Target, archaeal elongation factor 1-beta: MGEVIVTIKILPEDSAININQLKERVNSKLDKICKVAKMEVQEIAFGLKAVKAQVIIPDAEGEIDKVESSITGIEGVGQVDTEDMSLL

Starting nanobody: QVQLQESGGGLVQPGGSLRLSCAASGSTFSTITMGWYRQDPGKGRELVALITYHGFTVYAGSVKGRFTISRDNAKNTVYLEMSSLKPEDTAVYYCNANDVYSESDETDFWGQGTQVTVSS

Here is the predicted structure of the unmutated complex.
């Protein structure tokens, strides 16, 4: 059973949300369900910031959906985009 | 802010071994995930091995069973023990550190790279 490395961009629901507090909430959730390789804050046009997470999960049916659903349920998360997925 | 110093690269014969070291200095290291990436000419950096701040390890399939990553938290240093080296392992190896719990926008840090060449 192989693993995949996945890059996920998380946009806050509202530009007033503290991006580092959002990152902490995202990291806390992800740390319970997968291996977290990186957590970053990425500045987007218009002075907006997003959380960028890089995680390692099993290459198996349902694993990416579980991660995305978990992030979507976090307070303050607006949009979740999987940007890249690569087999290890 | 984290600064990274790599060492241990060099020229080795096929089947040989090398040990790469990367010392991290700066702020809090107990929350830092560290790893090694390598870069072939004309390509992006690819993950070789990663060790999380919890101590969990991850390996690229091409190195699994031949490379071992470890960390010495007292020295804030990560090691990559490379054995059974192949010409395909020739690359510049970069140390990476990501402070997963940092309250700063700058959380991802890279070393300068160290050349590993596997050749007769």
């Amino acid at each position: 059973m192989g693993e995949v490395i996945v890059t996920i961009k998380i946009l806050p629901e509202d530009s007033a949300i503290n991006i580092n507090q959002l990152k902490e909430r995202v990291n806390s959730k992800l740390d319970k369900i997968c291996k977290v390789a990186k957590m970053e804050v990425q500045e987007i046009a218009f002075g907006l910031k997003a959380v960028k997470a890089q995680v390692i999960i099993p290459d198996a049916e349902g694993e990416i959906d579980k991660v995305e659903s978990s992030i979507t349920g976090i307070e303050g998360v607006g949009q979740v985009d999987t940007e890249d997925m690569s087999l290890l | 802010q984290v600064q990274l110093q790599e060492s241990g690269g060099g020229l080795v014969q096929p089947g040989g071994s090398l040990r790469l070291s990367c010392a991290a200095s700066g702020s809090t290291f107990s929350t830092i995930t560290m790893g090694w990436y390598r870069q072939d000419p004309g390509k992006g950096r690819e993950l070789v091995a990663l060790i999380t701040y919890h101590g969990f390890t991850v390996y690229a399939g091409s190195v699994k069973g031949r490379f071992t990553i470890s960390r010495d938290n007292a020295k804030n240093t990560v090691y990559l023990e490379m054995s059974s080296l192949k010409p395909e392992d020739t690359a510049v190896y970069y140390c990476n550190a990501n402070d997963v719990y940092s309250e700063s926008d700058e959380t991802d840090f890279w070393g300068q790279g160290t050349q590993v060449t596997v050749s007769s």

The site combined a helical face of the target (N20, K23, N27, D31) with neighboring strands (K35 through V41, K49, I56). The nanobody's CDR1 and CDR2 sat around target D31, K35 and A37, while CDR3 reached across both helix and strands. Numbering is sequential along each chain, with no antibody scheme applied. All structures and binding outcomes here were computed, and none was measured.

## Variant 1: Y53->Q/Y59->K

In CDR2, Y53 hydrogen-bonded to target D31, and Y59 grazed target L88. Under these mutations, predicted binding was far worse than for the starting design, the current lead. No reliable pose emerged. Glutamine can hydrogen-bond but may not reproduce tyrosine's reach and rigidity, though either change could have been responsible.

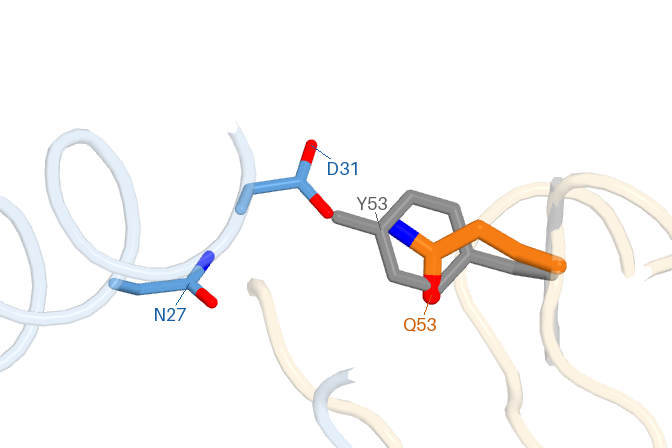
Y53->Q near target N27 and D31, with the old side chain gray, the new one orange and target residues blue. Only one of the repeated predictions is pictured each time, with dashes for its possible hydrogen bonds; only those that persist from model to model count as bonds in the text.

## Variant 2: T33->S/E103->Y

T33 in CDR1 rested against target A37, and the backbone of E103 in CDR3 hydrogen-bonded to target N20. Placed in the current lead, the pair shifted modelled binding sharply downward and left the pose uncertain. Serine lacks threonine's methyl group, which may have mattered against A37, but the tyrosine could also have disturbed CDR3.

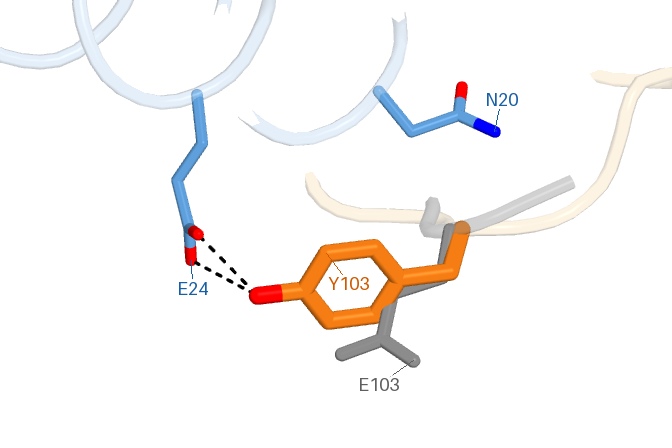
E103->Y with target N20 and E24.

## Variant 3: V100->F/S104->D

Within CDR3, V100 lay against target M39, and S104 brushed target N20. This variant was predicted to be a much weaker binder than the current lead, with no dependable placement. Phenylalanine may have been too large for the space beside M39, or the aspartate unwelcome in an already acidic loop.

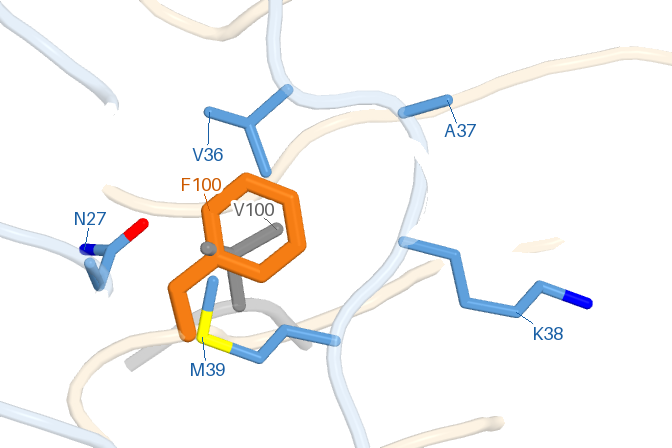
V100->F with target N27 and V36 through M39.

## Variant 4: T33->Y

This mutation put a large aromatic ring where threonine met target A37. The computed result was a heavy loss relative to the current lead, and no convincing complex formed. As a lone change, it suggested that the fit against A37 left little room for bulk.

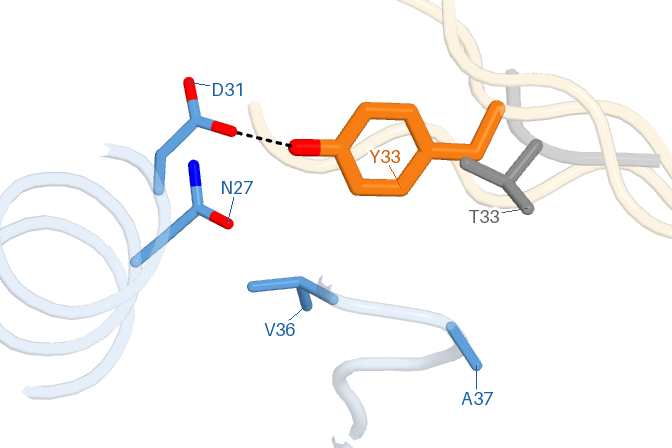
T33->Y with target N27, D31, V36 and A37.

## Variant 5: Y53->K/N98->M

Y53 bonded to target D31, while N98 in CDR3 leaned on target K38 and hydrogen-bonded to the M39 backbone. With both replaced, predicted affinity fell steeply and the pose was unresolved. Lysine could in principle pair with D31, but methionine cannot replace asparagine's amide as a backbone partner, a plausible cost.

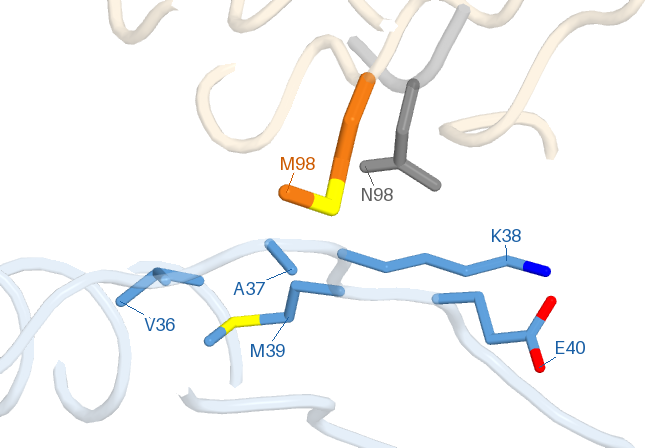
N98->M with target V36 through E40.

## Variant 6: Y53->F/N98->S

Here Y53 gave up the hydroxyl facing target D31, and N98, beside target K38 and M39, became shorter. The variant badly underperformed the current lead in the prediction and had no trustworthy pose. Serine may have fallen short of the M39 backbone, so both positions could have lost their hydrogen bonds.

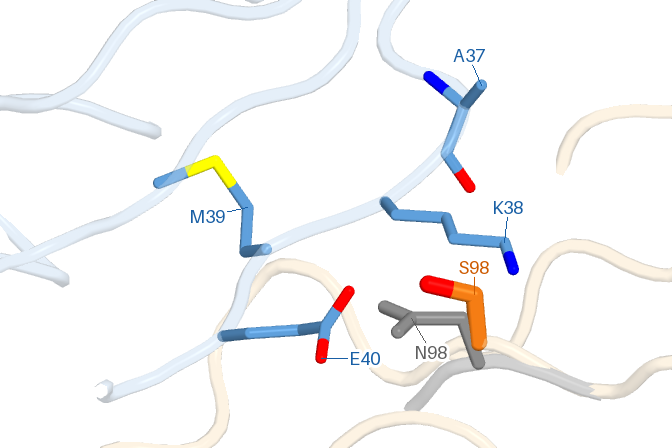
N98->S, laid onto the earlier design's pose, with target A37 through E40.

## Variant 7: T33->E/Y101->F

T33 contacted target A37, and Y101 in CDR3 lay against target N27. Under this pair, modelled binding was much worse, without a settled pose. Pressing a longer, charged side chain against alanine seemed a likelier problem than removing a hydroxyl, although the two were not separated.

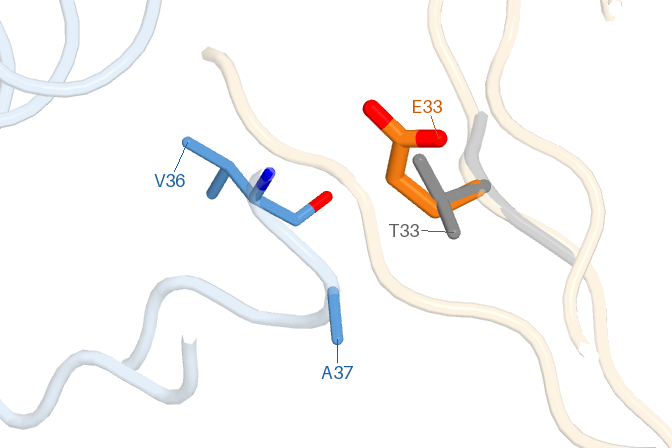
T33->E, laid onto the earlier design's pose, with target V36 and A37.

## Variant 8: S104->R/T107->S

In CDR3, S104 lightly touched target N20, and T107 hydrogen-bonded to the target M39 backbone. These mutations shifted predicted binding favorably, and the variant became the current lead.

S107 kept the M39 bond, and R104 made a backbone hydrogen bond to target K23. Binder V58 lost its contact with target K35, and binder E103 its bond to N20. Since the new bond used the backbone, the benefit may have come from how the loop sat, and neither mutation could be credited alone.

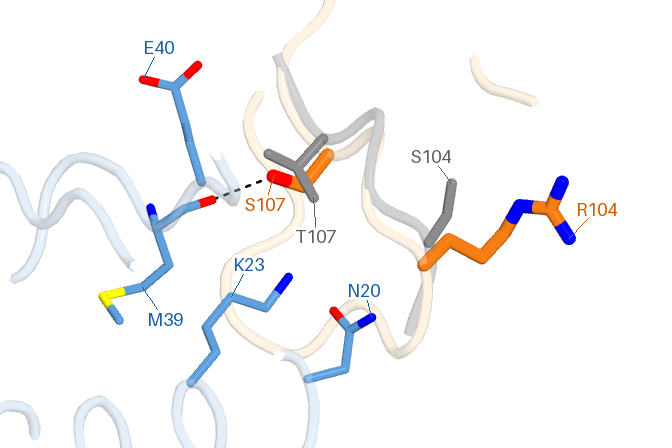
T107->S and S104->R with target N20, K23, M39 and E40.

## Variant 9: N96->I/R104->H

N96, at the base of CDR3, skimmed target K38, and R104 had its backbone bond to target K23. As a variant of the current lead, this was a far weaker predicted binder that could not be placed reliably. Isoleucine offers lysine no polar partner, and histidine may have reshaped the loop, but the cause remained open.

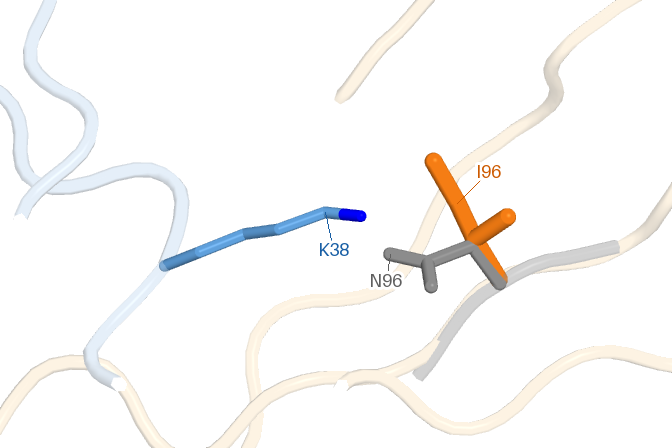
N96->I, laid onto the earlier design's pose, with target K38.

## Variant 10: S107->R

S107 hydrogen-bonded to the target M39 backbone. Arginine here gave a large computed loss against the current lead, with no credible pose. Serine and threonine had both made that bond, so the position probably needed a short hydroxyl-bearing side chain close to the strand.

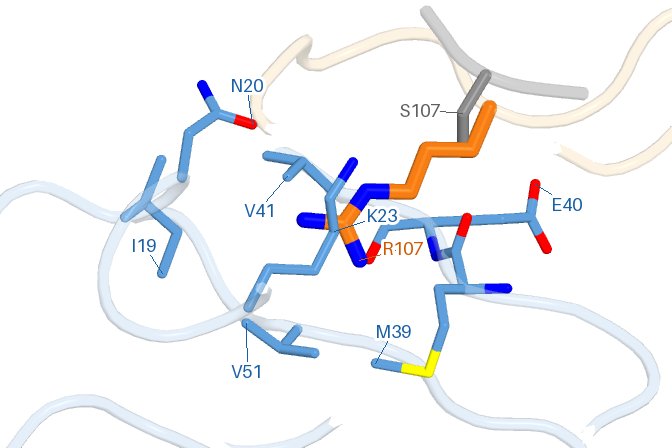
S107->R, laid onto the earlier design's pose, with nearby target residues including K23, M39 and E40.

## Variant 11: V58->P

V58 in CDR2 sat against target I56. With proline there, predicted affinity fell.

P58 still touched I56. Binder T33 gained a hydrogen bond to the target A37 backbone, T52 a contact with A37, and Y37 a hydrogen bond to target K38. However, binder L50 lost A37, and V100 lost a backbone bond to target N27. Proline may have shifted the binder into a poorer overall fit despite the new contacts.

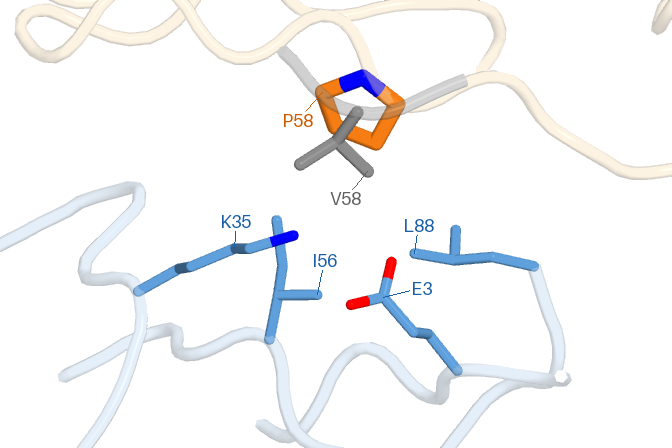
V58->P with target E3, K35, I56 and L88.

## Variant 12: T57->P

T57 in CDR2 had begun with a backbone hydrogen bond to target K35, but by now only grazed it. The proline variant outperformed the current lead in modelled binding and replaced it.

P57 was equally marginal at K35, while binder E103 regained its backbone bond to target N20. The local contacts did not explain the gain, though proline may have stiffened CDR2 in a useful shape.

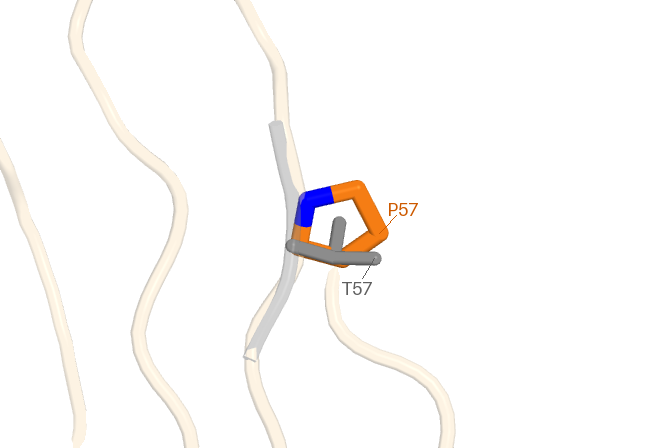
T57->P, with no target residue close enough to be drawn.

## Variant 13: T52->S/S107->G

T52 in CDR2 brushed target K35 and V36, and S107 bonded to the target M39 backbone. Under these mutations, predicted binding was far worse and the pose indeterminate. Glycine removes the hydroxyl and loosens the loop, which fitted the earlier reading of position 107, although T52->S may have contributed.

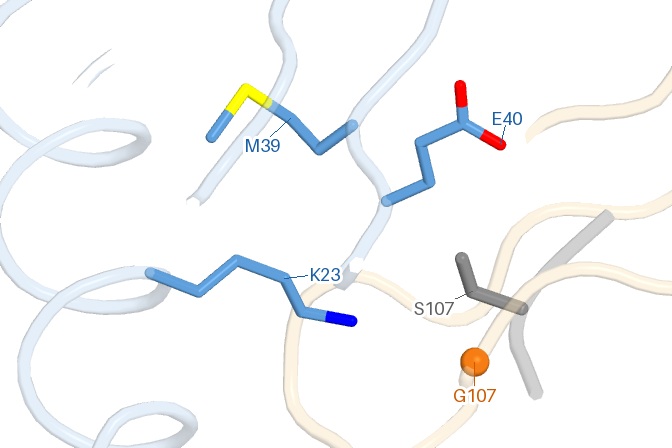
S107->G with target K23, M39 and E40.

## Variant 14: V58->G/Y101->W

V58 contacted target I56, and Y101 contacted target N27. Placed in the current lead, the pair shifted computed binding unfavorably.

G58 had no stable target contact, while W101 spread over N27 and S28. Binder T33 and N96 gained hydrogen bonds to the target A37 backbone and K38, respectively. Losing the hydrophobic contact with I56 may have outweighed these additions, or the larger ring may itself have been a burden.

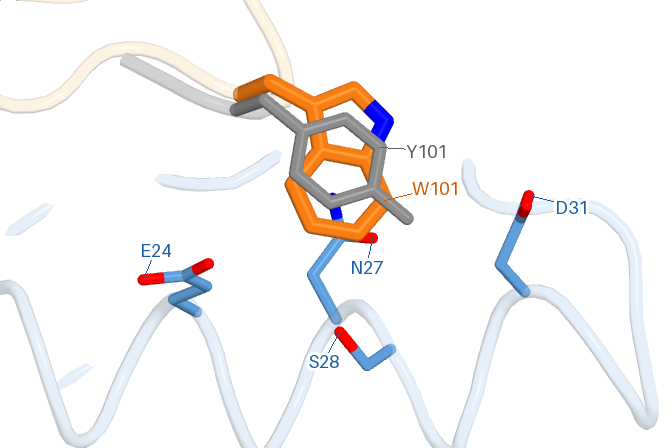
Y101->W with target E24, N27, S28 and D31.

## Variant 15: L50->Y/V100->K

L50 in CDR2 met target A37, and V100 nestled against target K38 and M39. This variant was predicted to be a much weaker binder than the current lead, and no clear pose was found. Tyrosine may have crowded A37, while lysine would bring positive charge to a greasy contact beside K38.

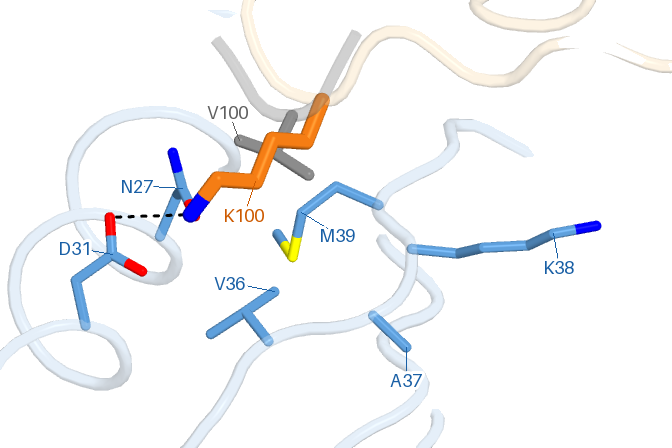
V100->K with target N27, D31 and V36 through M39.

## Variant 16: F56->I/Y101->G

F56 in CDR2 made only glancing contact with target K35 at this stage, and Y101 lay against target N27. The predicted result was a gain, making this variant the current lead.

Binder I56 settled against K35, G101 scarcely reached N27, and binder T33 gained a hydrogen bond to the target V36 backbone. Isoleucine may have suited lysine's aliphatic stem, or glycine may have let CDR3 relax. Either way, the ring at 101 was dispensable in this combination.

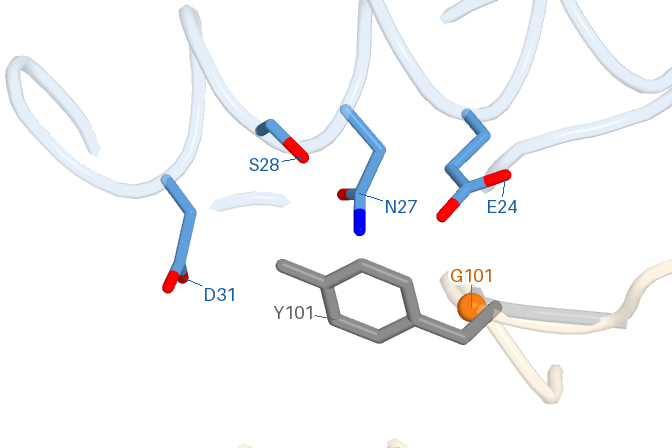
Y101->G with target E24, N27, S28 and D31.

## Variant 17: D105->A

D105 in CDR3 hydrogen-bonded to target N20, touched V41 and formed a salt bridge with K49. With alanine, modelled affinity stayed about where it was, and the current lead was kept.

A105 only brushed target N20, K23 and V41. The aspartate's bonds apparently added little net benefit, perhaps because they barely repaid the cost of shedding water.

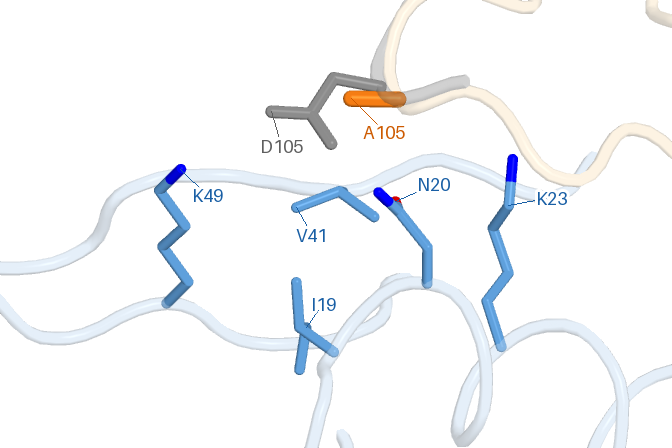
D105->A with target I19, N20, K23, V41 and K49.

## Variant 18: Y53->F/H54->K

Y53 and H54 in CDR2 both hydrogen-bonded to target D31, with H54 also resting against it. This variant underperformed the current lead in predicted binding.

F53 lay against D31, K54 formed a salt bridge with it, and binder Y37 picked up target K38. A flexible charge pair seemed a poor trade for the original hydrogen bonds. Because a pose survived with F53, suspicion in variant 6 shifted toward N98->S, though the backgrounds differed.

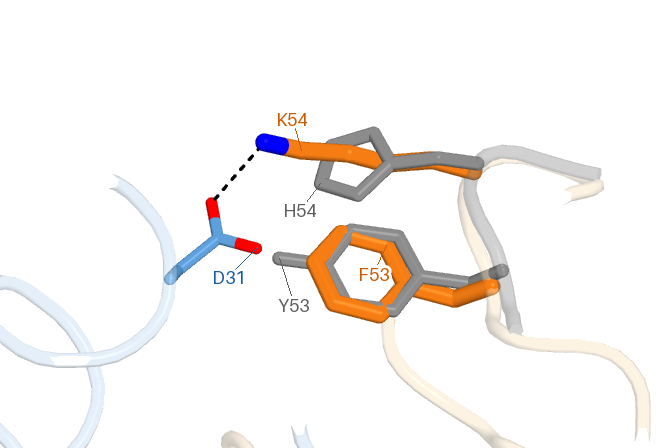
H54->K and Y53->F with target D31.

## Variant 19: T33->M/N96->W

T33 bonded to the target V36 backbone and contacted A37, while N96 skimmed target K38. Under these mutations, computed binding was far worse, with no reliable complex. Methionine cannot supply threonine's hydroxyl, and both larger side chains may have crowded the strand.

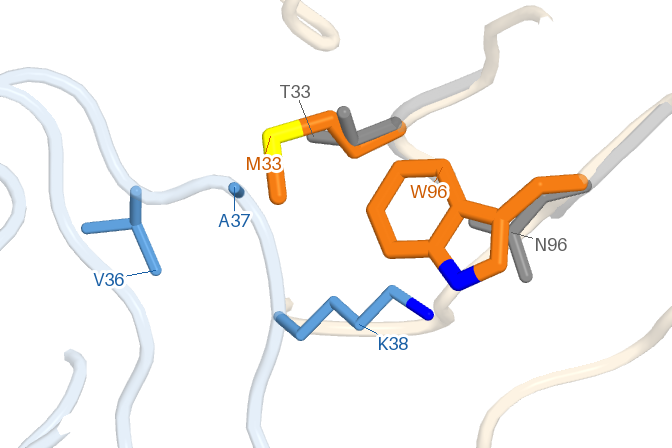
T33->M and N96->W, laid onto the earlier design's pose, with target V36, A37 and K38.

## The final design and the target's preferences

The best design was variant 16, carrying F56->I/T57->P/Y101->G/S104->R/T107->S. Its modelled interface was confident, and its predicted binding was far better than the start's.

Final sequence: QVQLQESGGGLVQPGGSLRLSCAASGSTFSTITMGWYRQDPGKGRELVALITYHGIPVYAGSVKGRFTISRDNAKNTVYLEMSSLKPEDTAVYYCNANDVGSERDESDFWGQGTQVTVSS

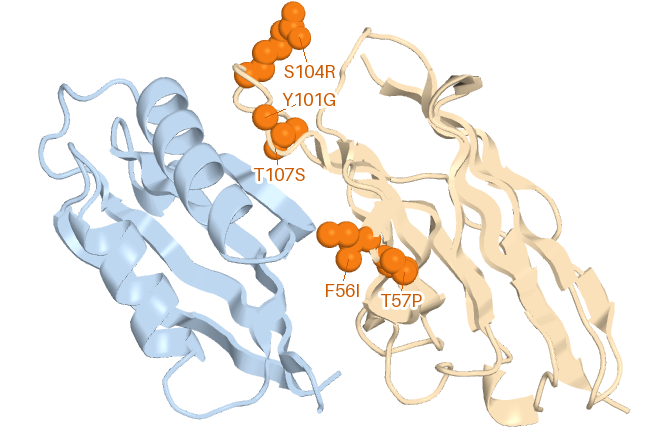
The final complex, with the target pale blue, the binder pale orange and side chains changed from the start as orange spheres.

The predictions favored short polar side chains along the target's V36 to M39 backbone: threonine at binder position 33, asparagine at 98, and serine or threonine at 107. They also favored keeping Y53 and H54 as hydrogen-bond partners for target D31.

Aliphatic binder residues supplied the close packing, with L50 at target A37 and I56, I56 at target K35, V58 at target I56, and V100 among target N27, V36, K38 and M39. Binder S102 and R104 held target K23 through backbone bonds. Binder D108 paired with target K38 despite the nearby E40, but was never varied.

Proline was favored at binder position 57 and disfavored at 58, and neither the ring at 101 nor the salt bridge at 105 appeared essential. The clearest things to avoid were bulk at 33 and a long charged side chain at 107, each tested alone. Paired mutations also argued, less firmly, against enlarging 50, 96 or 100 and against giving up the hydrogen bonds at 53, 54 and 98.